# Worked Rounds on a Minibinder for a DUF397 Domain Protein

The target is a DUF397 domain-containing protein from Nocardia.

Target sequence: MTPTIRPRWTISSHSGGNGGECVEVDLVSDPVRIRDTKFQRNPRNKGKAQPQIAVPANLWPEVCNLAVSMVSRQVSDALSVTIHPDGSATFSGRQATLFYTPAEMDAFAKGVVDGEFDLS

Starting binder sequence: NLLNLHFSGGFTEADRERLAERILEENPEYKKFREDLLDPLKAYSKYYRELYQAGDYEAARKAFKRIIKKALQNLEMLHARAQ

Modelled complex:
Amino acid sequence: MTPTIRPRWTISSHSGGNGGECVEVDLVSDPVRIRDTKFQRNPRNKGKAQPQIAVPANLWPEVCNLAVSMVSRQVSDALSVTIHPDGSATFSGRQATLFYTPAEMDAFAKGVVDGEFDLS
Amino acid sequence: NLLNLHFSGGFTEADRERLAERILEENPEYKKFREDLLDPLKAYSKYYRELYQAGDYEAARKAFKRIIKKALQNLEMLHARAQ
């Protein structure tokens, strides 16, 4: 019998000044999971499963580095990070594609620098 | 330094710098080193400077410790890919 483990979603402390537009990260699970808060804000999405991207824990530091340095890369078969000229980003995985505004990426990067998204 | 040996004499300083950057950009090992180590550390250092200039010295000290931790993590990541 597999124990039921609920994800724990972490948001950058720098996001509060931007009205809740956030990169959300489940750092407790392996693989790490990424989603965005904008999906649930749309009433048409009420009750729908929120799209997520899975990142193996050993690749998570690379993803964080790309966000901080604003560098595009195909990280693995399962994930690419594309940084756009305006500072927004597209994270593309096999299960989902997520788009983050420049403000969301800035808040995420500052959270990374603060250690808020470190794995143990 | 092989990059210095390829193109000497007959160029302006600006021409040398432009050519050196292009040669380095085409070297995948340098590109990886820059993206995995140098660029992230530059970004962390910018954050440290902003905190220090704002007078938030406790946060600046904490950020400096994170620069060291991230440098070690980035070096380990580069080492793991070389294995």
């Amino acid at each position: 019998m597999t124990p039921t483990i609920r994800p724990r979603w972490t948001i950058s402390s720098h996001s509060g000044g931007n009205g809740g537009e956030c990169v959300e990260v489940d750092l407790v699970s392996d693989p790490v999971r990424i989603r965005d808060t904008k999906f649930q804000r749309n009433p048409r999405n009420k009750g729908k499963a929120q799209p997520q991207i899975a990142v193996p824990a050993n690749l998570w530091p690379e993803v964080c580095n790309l966000a901080v340095s604003m560098v595009s890369r195909q990280v693995s078969d399962a994930l690419s990070v594309t940084i756009h000229p305006d500072g927004s980003a597209t994270f593309s995985g096999r299960q989902a594609t997520l788009f983050y505004t420049p403000a969301e990426m800035d808040a995420f990067a500052k959270g990374v620098v603060d250690g808020e998204f470190d794995l143990s | 330094n092989l990059l210095n040996l390829h193109f000497s004499g007959g160029f302006t300083e600006a021409d040398r710098e432009r050519l050196a950057e292009r040669i380095l950009e085409e070297n995948p090992e340098y590109k990886k080193f820059r993206e995995d180590l140098l660029d992230p550390l530059k970004a962390y250092s910018k954050y440290y400077r902003e905190l220090y200039q704002a007078g938030d010295y406790e946060a600046a000290r904490k950020a400096f410790k994170r620069i060291i931790k991230k440098a070690l993590q980035n070096l380990e990541m580069l080492h793991a890919r070389a294995q």

Every structure and every outcome below is computed: each effect is a structure prediction model's judgement of the interface, and no experiment has confirmed any of them.

Round 1. Q: Assuming the R66H variant of the starting binder were built, would it beat the incumbent at binding the target? Residue 66 lies on the binder's helix 3.

A: Probably not; it is predicted to fall short. Arginine, long and positively charged, gives way to histidine, which is shorter, aromatic and only weakly basic. Neither the starting binder nor this variant settles into a reliable modelled position on the target, so no contact at residue 66 can be compared. The prediction is worse, but its cause stays open. The starting binder remains the incumbent, with R66 in place.

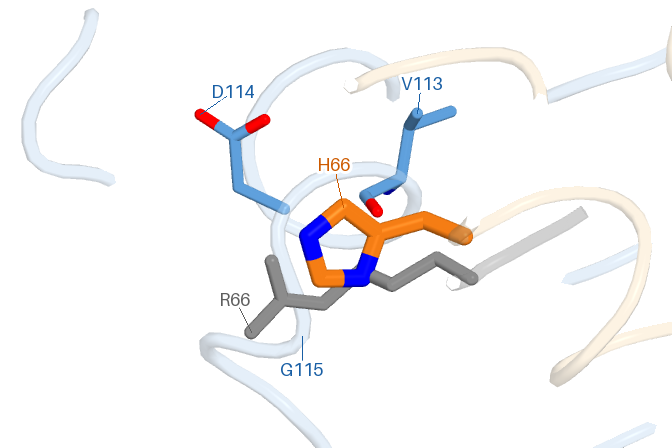
Close-up of R66H, old side chain gray and new one orange, with target residues V113, D114 and G115 in blue. Here and below, any dashes link polar atoms that lie close in one sampled model; the discussion ignores those that don't recur across predictions.

Round 2. Q: Compare the D36Q variant with the incumbent: which binds the target more tightly? Residue 36 is on the binder's helix 2.

A: The incumbent, according to the prediction. Aspartate carries a negative charge; glutamine is one carbon longer and neutral, though still polar. Again, neither version has a dependable modelled placement, so the contacts cannot say whether the lost charge matters to the target, to the binder's own fold, or to neither. D36 stays.

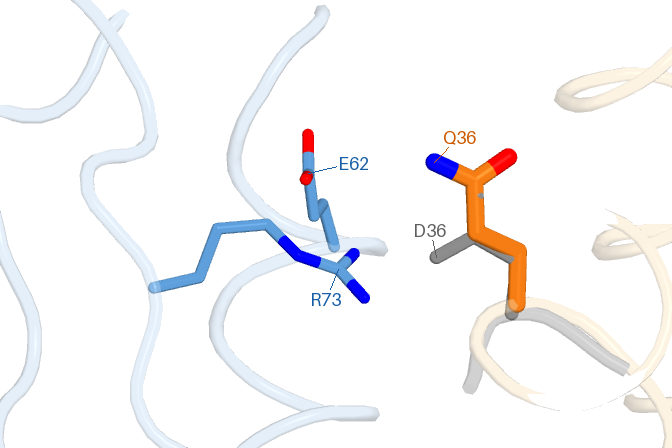
Close-up of D36Q, with target residues E62 and R73.

Round 3. Q: If I introduce P40L/N74H, does predicted binding go down? Residue 40 is on helix 2 of the binder and residue 74 on helix 3.

A: No, it is predicted to go up, by a plain margin. Before the change, neither residue has a trustworthy contact. Afterwards, L40 rests against the target's N65, and H74 makes slight contact with the same residue. One plausible reason is that leucine, unlike proline, sits comfortably within a helix while offering a greasy side chain to the target. The two substitutions arrive together, however, so neither can be given the credit. Both are carried forward, and the incumbent now has L40 and H74.

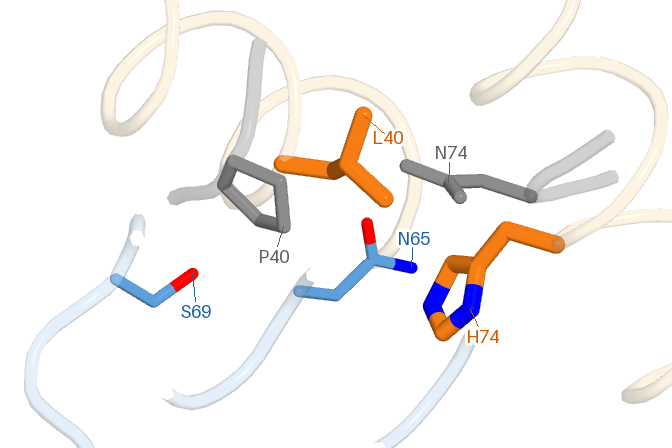
Close-up of P40L/N74H, with target residues N65 and S69.

Round 4. Q: Weaker or stronger: the binder with A43S/H74D? Residue 43 is on helix 2; residue 74 is the helix 3 histidine of the incumbent.

A: Weaker, and by a large margin in the prediction. In the incumbent, A43 nestles against the target's V68 and S69, while H74 makes light contact with N65. With both substitutions in place, the model no longer finds a reliable arrangement, and those contacts cannot be counted on. Serine is more polar than alanine, which may suit the neighbourhood of V68 less well, and aspartate brings a negative charge to position 74. Nothing here separates the two effects. The incumbent keeps A43 and H74.

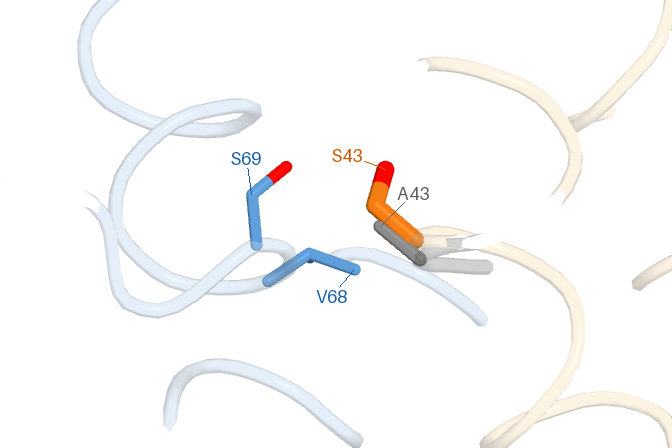
Close-up of A43S, the variant laid onto the earlier design's pose, with target residues V68 and S69.

Round 5. Q: Is the L51K variant a stronger or weaker binder than the incumbent? Residue 51 is on the binder's helix 2.

A: Stronger, with a large predicted gain. L51 has no steady contact with the target, so a hydrophobic side chain is doing little there. K51 forms a salt bridge with the target's D114, near the end of a helix. The likely reason is simple charge pairing: a positive side chain meets a negative one where leucine had nothing to offer. L51K stands alone in this round, so the gain belongs to it. The incumbent now carries L40, H74 and K51.

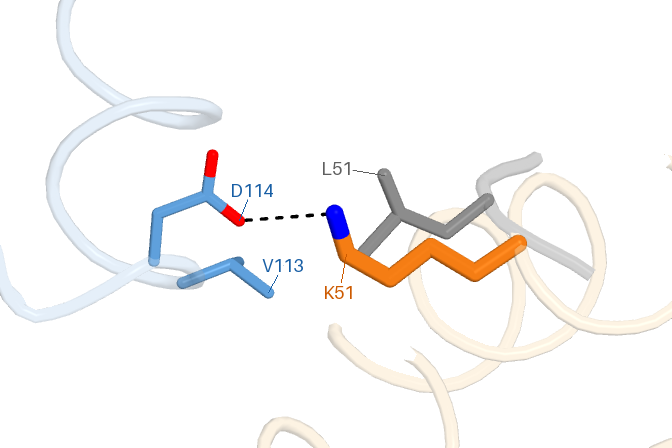
Close-up of L51K, with target residues V113 and D114.

Round 6. Q: Does Y47R improve binding, or is it a liability? Residue 47 is on helix 2 of the binder.

A: It's a liability, and a large one in the prediction. Y47 lies against four target residues: V68, A109, K110 and V113. R47 gains a salt bridge with the target's D106 but keeps only V113 from that set. Elsewhere, the binder's R66 loses its salt bridge with D118. A fair inference is that one new charge pair does not repay the loss of a broad aromatic contact. Y47 stays.

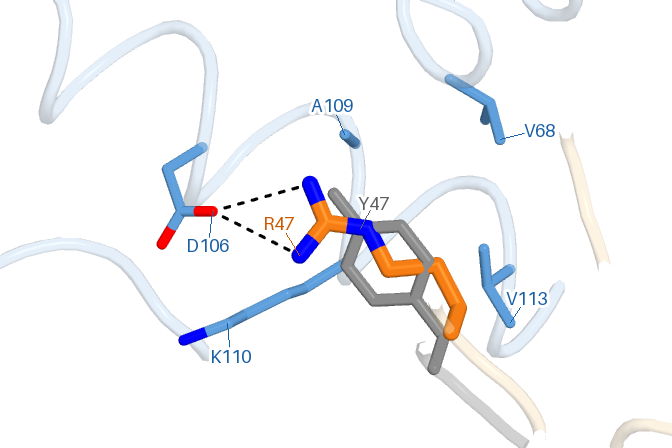
Close-up of Y47R, with target residues V68, D106, A109, K110 and V113.

Round 7. Q: Assuming the M77E/L78V variant were built, would it beat the incumbent at binding the target? Both residues are on the binder's helix 3.

A: Probably not; the two are predicted to be about even. M77 rests against the target's L59 and E62, and E77 keeps only the contact with E62. L78 just grazes the target's R73, and the shorter V78 has no steady contact at all. These losses are small, which may be why the prediction hardly moves. As the substitutions are made together, an opposing pair of small effects cannot be excluded. The incumbent is unchanged, with M77 and L78.

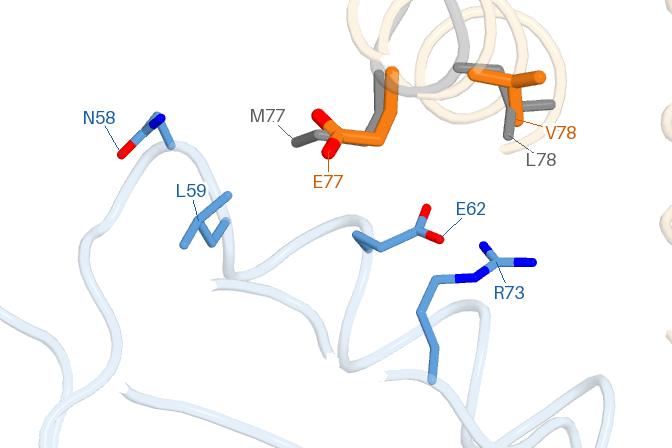
Close-up of M77E/L78V, with target residues N58, L59, E62 and R73.

Round 8. Q: Compare the Y47Q/R81K variant with the incumbent: which binds the target more tightly? Residue 47 is on helix 2 and residue 81 on helix 3.

A: The incumbent does, by a large predicted margin. Y47 covers V68, A109, K110 and V113 on the target. R81 lies along the target's R73, a neighbour of like charge, and its side chain hydrogen-bonds to the backbone of Q74. In the variant, neither Q47 nor K81 has a dependable modelled contact. Glutamine lacks tyrosine's aromatic ring, a plausible part of the loss, but the paired design leaves the share of R81K unknown. Both original residues are kept.

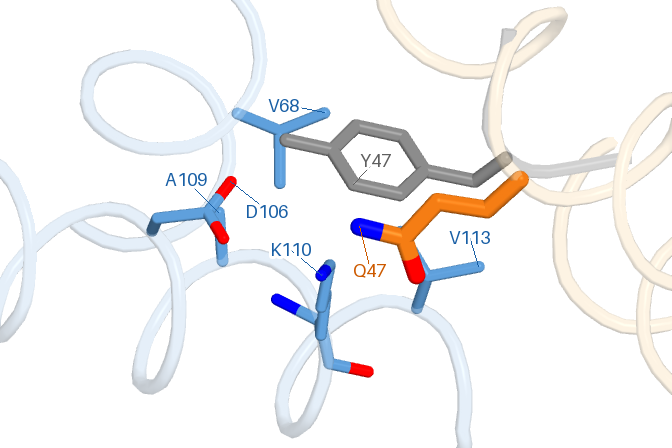
Close-up of Y47Q, with target residues V68, D106, A109, K110 and V113.

Round 9. Q: If I introduce K70L/R81E, does predicted binding go down? Both residues are on the binder's helix 3.

A: Yes, it drops a long way. K70 has a salt bridge with the target's D118, and its backbone hydrogen-bonds to N65. L70 keeps the backbone bond and adds contact with N65 and V68, but an uncharged side chain cannot pair with D118. E81 replaces an arginine crowded by the target's R73 with a salt bridge to that residue. R66 and H74 also gain hydrogen bonds, to the backbone of V112 and to N65. Losing the D118 pairing may explain the fall, though the two substitutions are not separated. K70 and R81 remain.

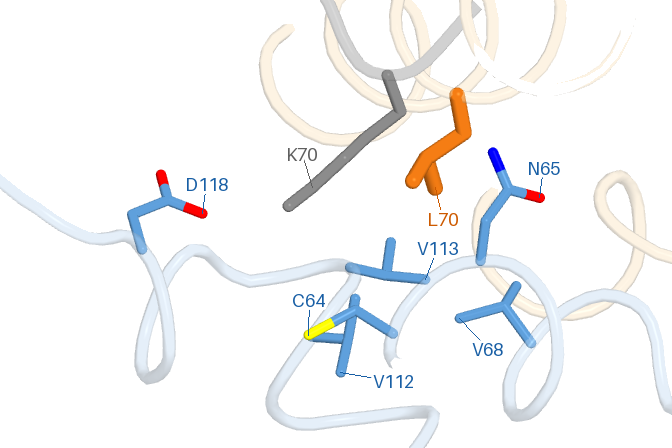
Close-up of K70L, with target residues C64, N65, V68, V112, V113 and D118.

Round 10. Q: Weaker or stronger: the binder with R66P? This is the helix 3 position from the first round, now in an incumbent with a modelled interface.

A: Weaker, by a large predicted margin. R66 hydrogen-bonds through its side chain to the backbone of the target's V113, lies against V113, D114 and G115, and forms a salt bridge with D118. P66 keeps only faint contact with V113 and D114. Proline's side chain can neither hydrogen-bond nor carry charge, and proline tends to disrupt helices, so either the lost contacts or a disturbed helix could be responsible. R66 stays.

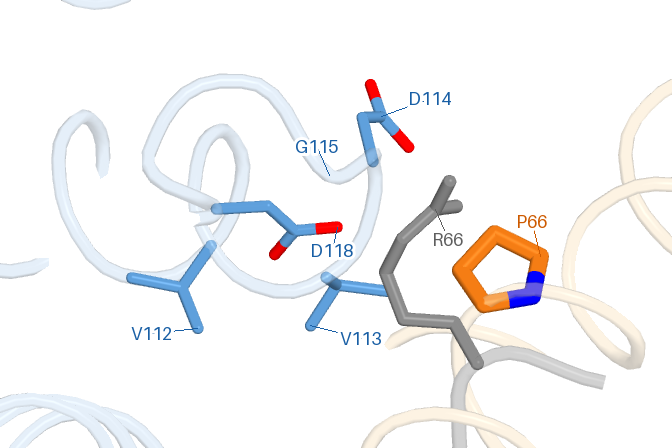
Close-up of R66P, with target residues V112, V113, D114, G115 and D118.

Round 11. Q: Is the Y47K/H74Y variant a stronger or weaker binder than the incumbent? Residue 47 is on helix 2 and residue 74 on helix 3.

A: Weaker, and the predicted loss is large. The incumbent has Y47 against V68, A109, K110 and V113, and H74 hydrogen-bonded to the target's E62. The variant has no reliably modelled contact at either position. Lysine gives up the aromatic ring and brings a positive charge towards the target's own K110, which is a likely handicap. H74Y changes at the same time, so its contribution is hidden. Y47 and H74 are retained.

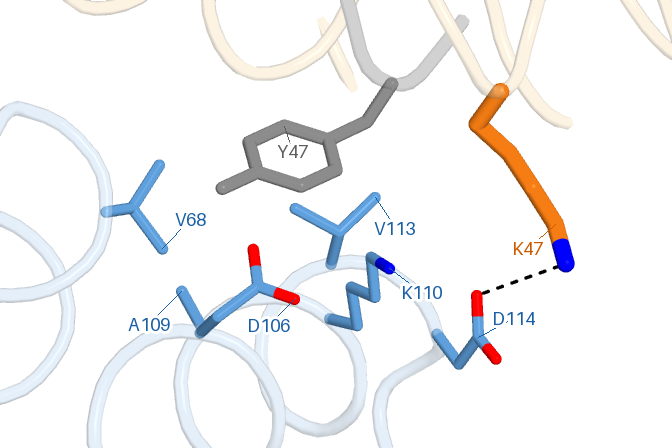
Close-up of Y47K, with target residues V68, D106, A109, K110, V113 and D114.

Round 12. Q: Does R81Y improve binding, or is it a liability? Residue 81 is on the binder's helix 3.

A: Neither; the prediction is neutral. R81 has its contact with the like-charged R73 and its bond to the backbone of Q74, while Y81 has no steady target contact. The whole binder also shifts in the model. A43 moves from V68 and S69 to N65, L40 leaves N65, K46 hydrogen-bonds to the backbone of S69, and K51 gains a salt bridge with D106. The gains and losses may roughly cancel, but with the placement altered, the effect of residue 81 itself is hard to read. R81 is kept.

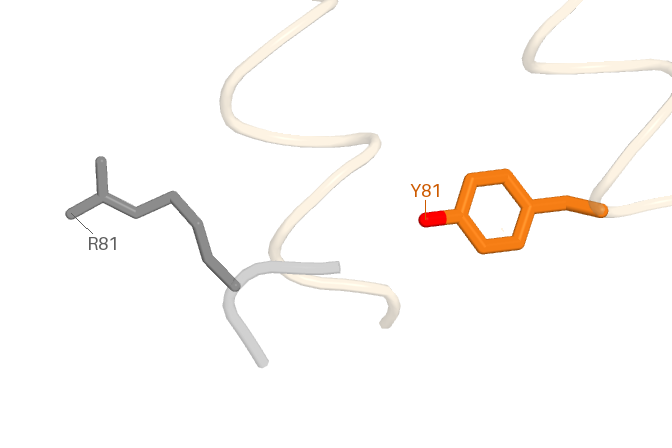
Close-up of R81Y, the old binder laid onto the new pose; no target residue is close enough to be drawn.

Round 13. Q: Assuming the R66N variant were built, would it beat the incumbent at binding the target? Residue 66 is on helix 3.

A: Most likely, yes; the predicted gain is plain. R66 has one side-chain hydrogen bond to the backbone of V113, contact with V113, D114 and G115, and a salt bridge with D118. N66 gives up the salt bridge but hydrogen-bonds to the backbone of both V113 and D114. A short, neutral, polar side chain may simply suit this stretch of exposed target backbone better than a long charged one. The substitution stands alone and is carried forward, so the incumbent now has L40, K51, N66 and H74.

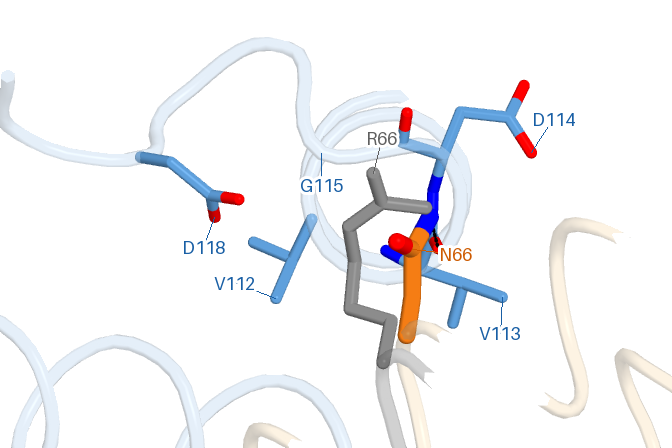
Close-up of R66N, with target residues V112, V113, D114, G115 and D118.

Round 14. Q: Compare the Y47W variant with the incumbent: which binds the target more tightly? Residue 47 is on helix 2.

A: The incumbent does, by a large predicted margin. W47 is still aromatic and still lies against A109, K110 and V113, and it adds contact with D106. It loses V68, however, and the neighbouring A43 loses V68 too. Tryptophan is bulkier than tyrosine, so it may be too large to let this part of the binder settle against V68. Y47 stays.

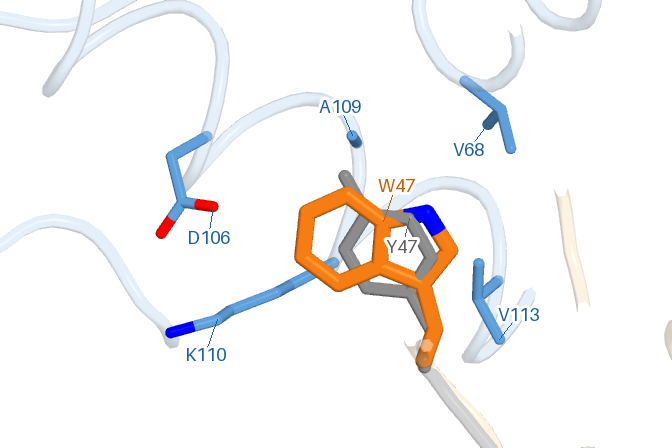
Close-up of Y47W, with target residues V68, D106, A109, K110 and V113.

Round 15. Q: If I introduce K69N, does predicted binding go down? Residue 69 is on helix 3.

A: No, it holds about steady. K69 only brushes the target's D118, and the shorter, neutral N69 has no steady contact with the target. Since so little contact existed to begin with, a near-even prediction is unsurprising: a lysine close to an acidic residue need not be contributing much. K69 remains in the incumbent.

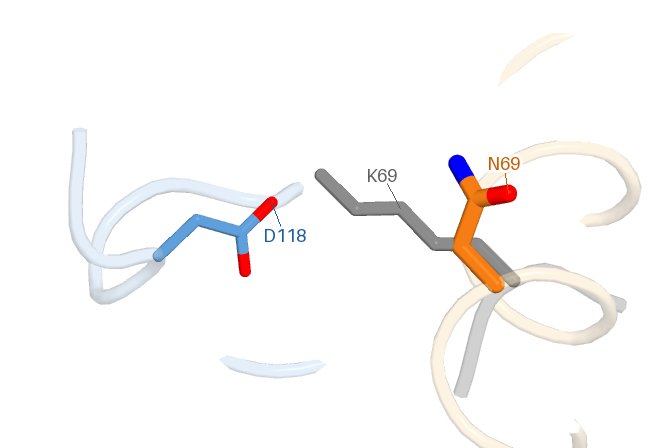
Close-up of K69N, with target residue D118.

Round 16. Q: Weaker or stronger: the binder with K70R? Residue 70 is on helix 3.

A: Neither, by prediction. K70 lies against the target's V112 and forms a salt bridge with D118. R70 keeps that salt bridge and exchanges V112 for C64. Both side chains are long and positively charged, so either can pair with D118, which probably explains the match. K70 is kept.

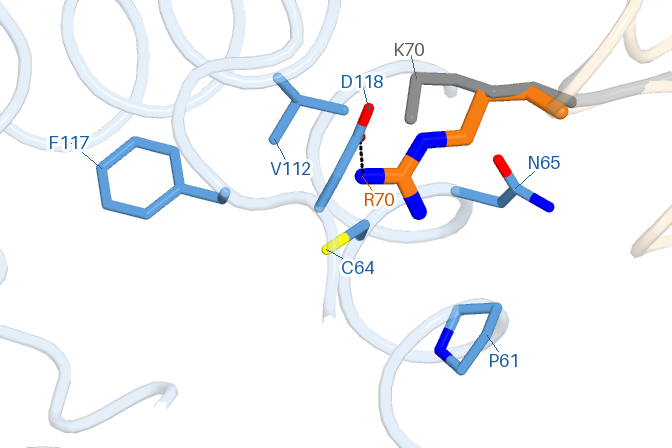
Close-up of K70R, with target residues P61, C64, N65, V112, F117 and D118.

Round 17. Q: Is the Y47R variant a stronger or weaker binder than the incumbent, now that residue 66 is asparagine?

A: Weaker, again by a large predicted margin. R47 forms a salt bridge with D106 and still touches K110 and V113, but it loses V68 and A109 and sits close to the like charge of K110. N66 also loses its hydrogen bond to the backbone of D114. As before, a pairing with D106 seems a poor exchange for tyrosine's contacts, and the change at residue 66 does not rescue it. Y47 stays.

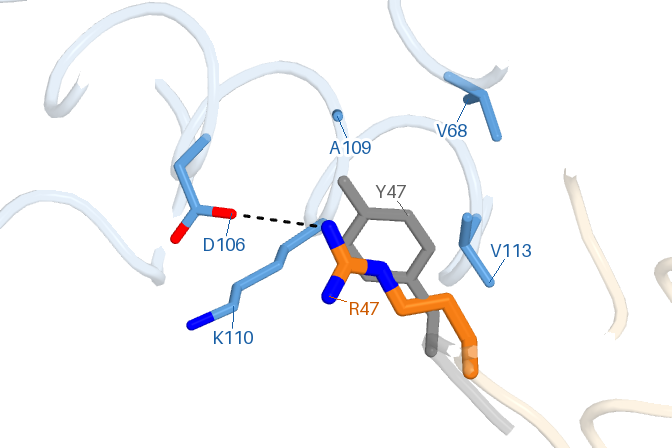
Close-up of Y47R, with target residues V68, D106, A109, K110 and V113.

Round 18. Q: Does M77R improve binding, or is it a liability? Residue 77 is on helix 3.

A: Neither; it is predicted to be neutral. M77 rests against the target's E62, while R77 rests against P61. No salt bridge with E62 appears, although the charges would allow one. One modest contact replaces another, which fits a position where the side chain's character matters little. M77 remains.

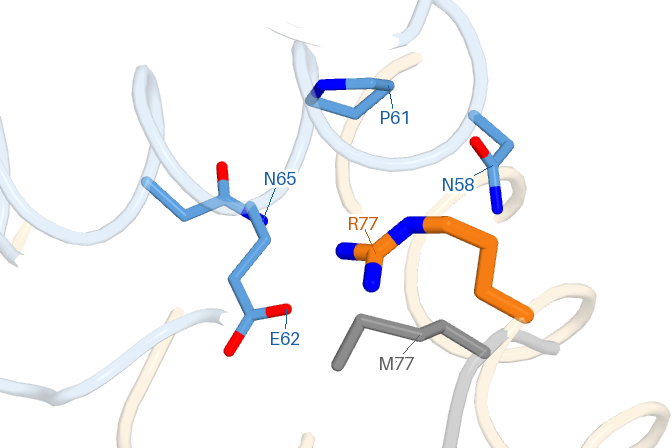
Close-up of M77R, with target residues N58, P61, E62 and N65.

Round 19. Q: Assuming the L40R variant were built, would it beat the incumbent at binding the target? Residue 40 is on helix 2.

A: Probably not; it is predicted to fall far short. L40 and R40 both lie against the target's N65, so the listed contacts do not explain the size of the drop. Arginine is charged where leucine is hydrophobic, and that may be costly here, but this is only a guess. L40 stays.

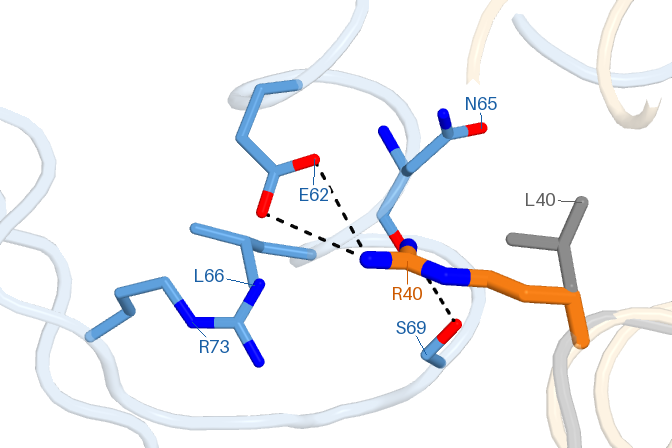
Close-up of L40R, with target residues E62, N65, L66, S69 and R73.

The best design overall is therefore the incumbent from round 13, which carries P40L, L51K, R66N and N74H. It is predicted to be far better than the starting binder, with a confidently modelled interface.

Final binder sequence: NLLNLHFSGGFTEADRERLAERILEENPEYKKFREDLLDLLKAYSKYYREKYQAGDYEAARKAFKNIIKKALQHLEMLHARAQ

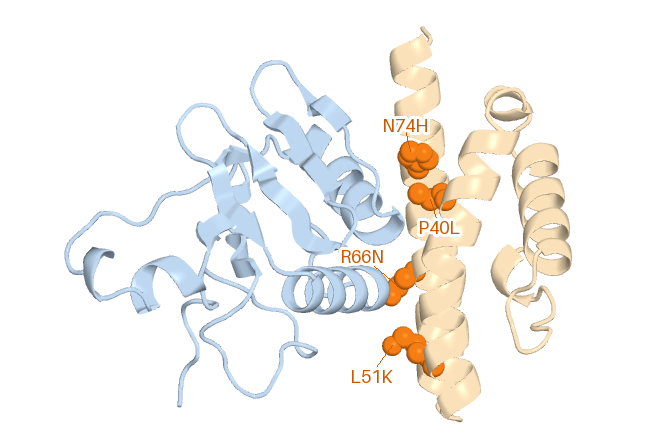
The whole final complex, with the target pale blue, the binder pale orange, and the side chains that differ from the start shown as orange spheres.

What does this target want from a binder? The predictions favor a two-helix face set against the target's helical surface, with Y47 at its centre. Tyrosine there reaches V68, A109, K110 and V113. Arginine and tryptophan each fail alone, and glutamine and lysine fail in company with other changes, so neither charge nor extra aromatic bulk is a safe replacement. Close by, small A43 fits against V68 and S69, and Y44 also contacts V68 and V113 while hydrogen-bonding to N65. The case against serine at 43 is uncertain, because it was tried only alongside H74D.

Around this centre, the predictions favor matching the target's acidic residues with positive charge. K51 pairs with D114, the clearest single gain. At position 70, lysine and arginine both pair with D118 and look equivalent; leucine came with a large loss, though R81E was present too. Position 66 is different: asparagine, bonding to the backbone of V113 and D114, is favored over arginine, and proline should be avoided.

Position 40 favors leucine over arginine, for reasons the contacts leave unclear. The value of H74 is unproven, since it was never tested alone. Positions 69 and 77 tolerate change and offer little leverage. R81 pairs with E62 in the final model, yet tyrosine was predicted to do as well in an earlier incumbent, so its importance remains in doubt.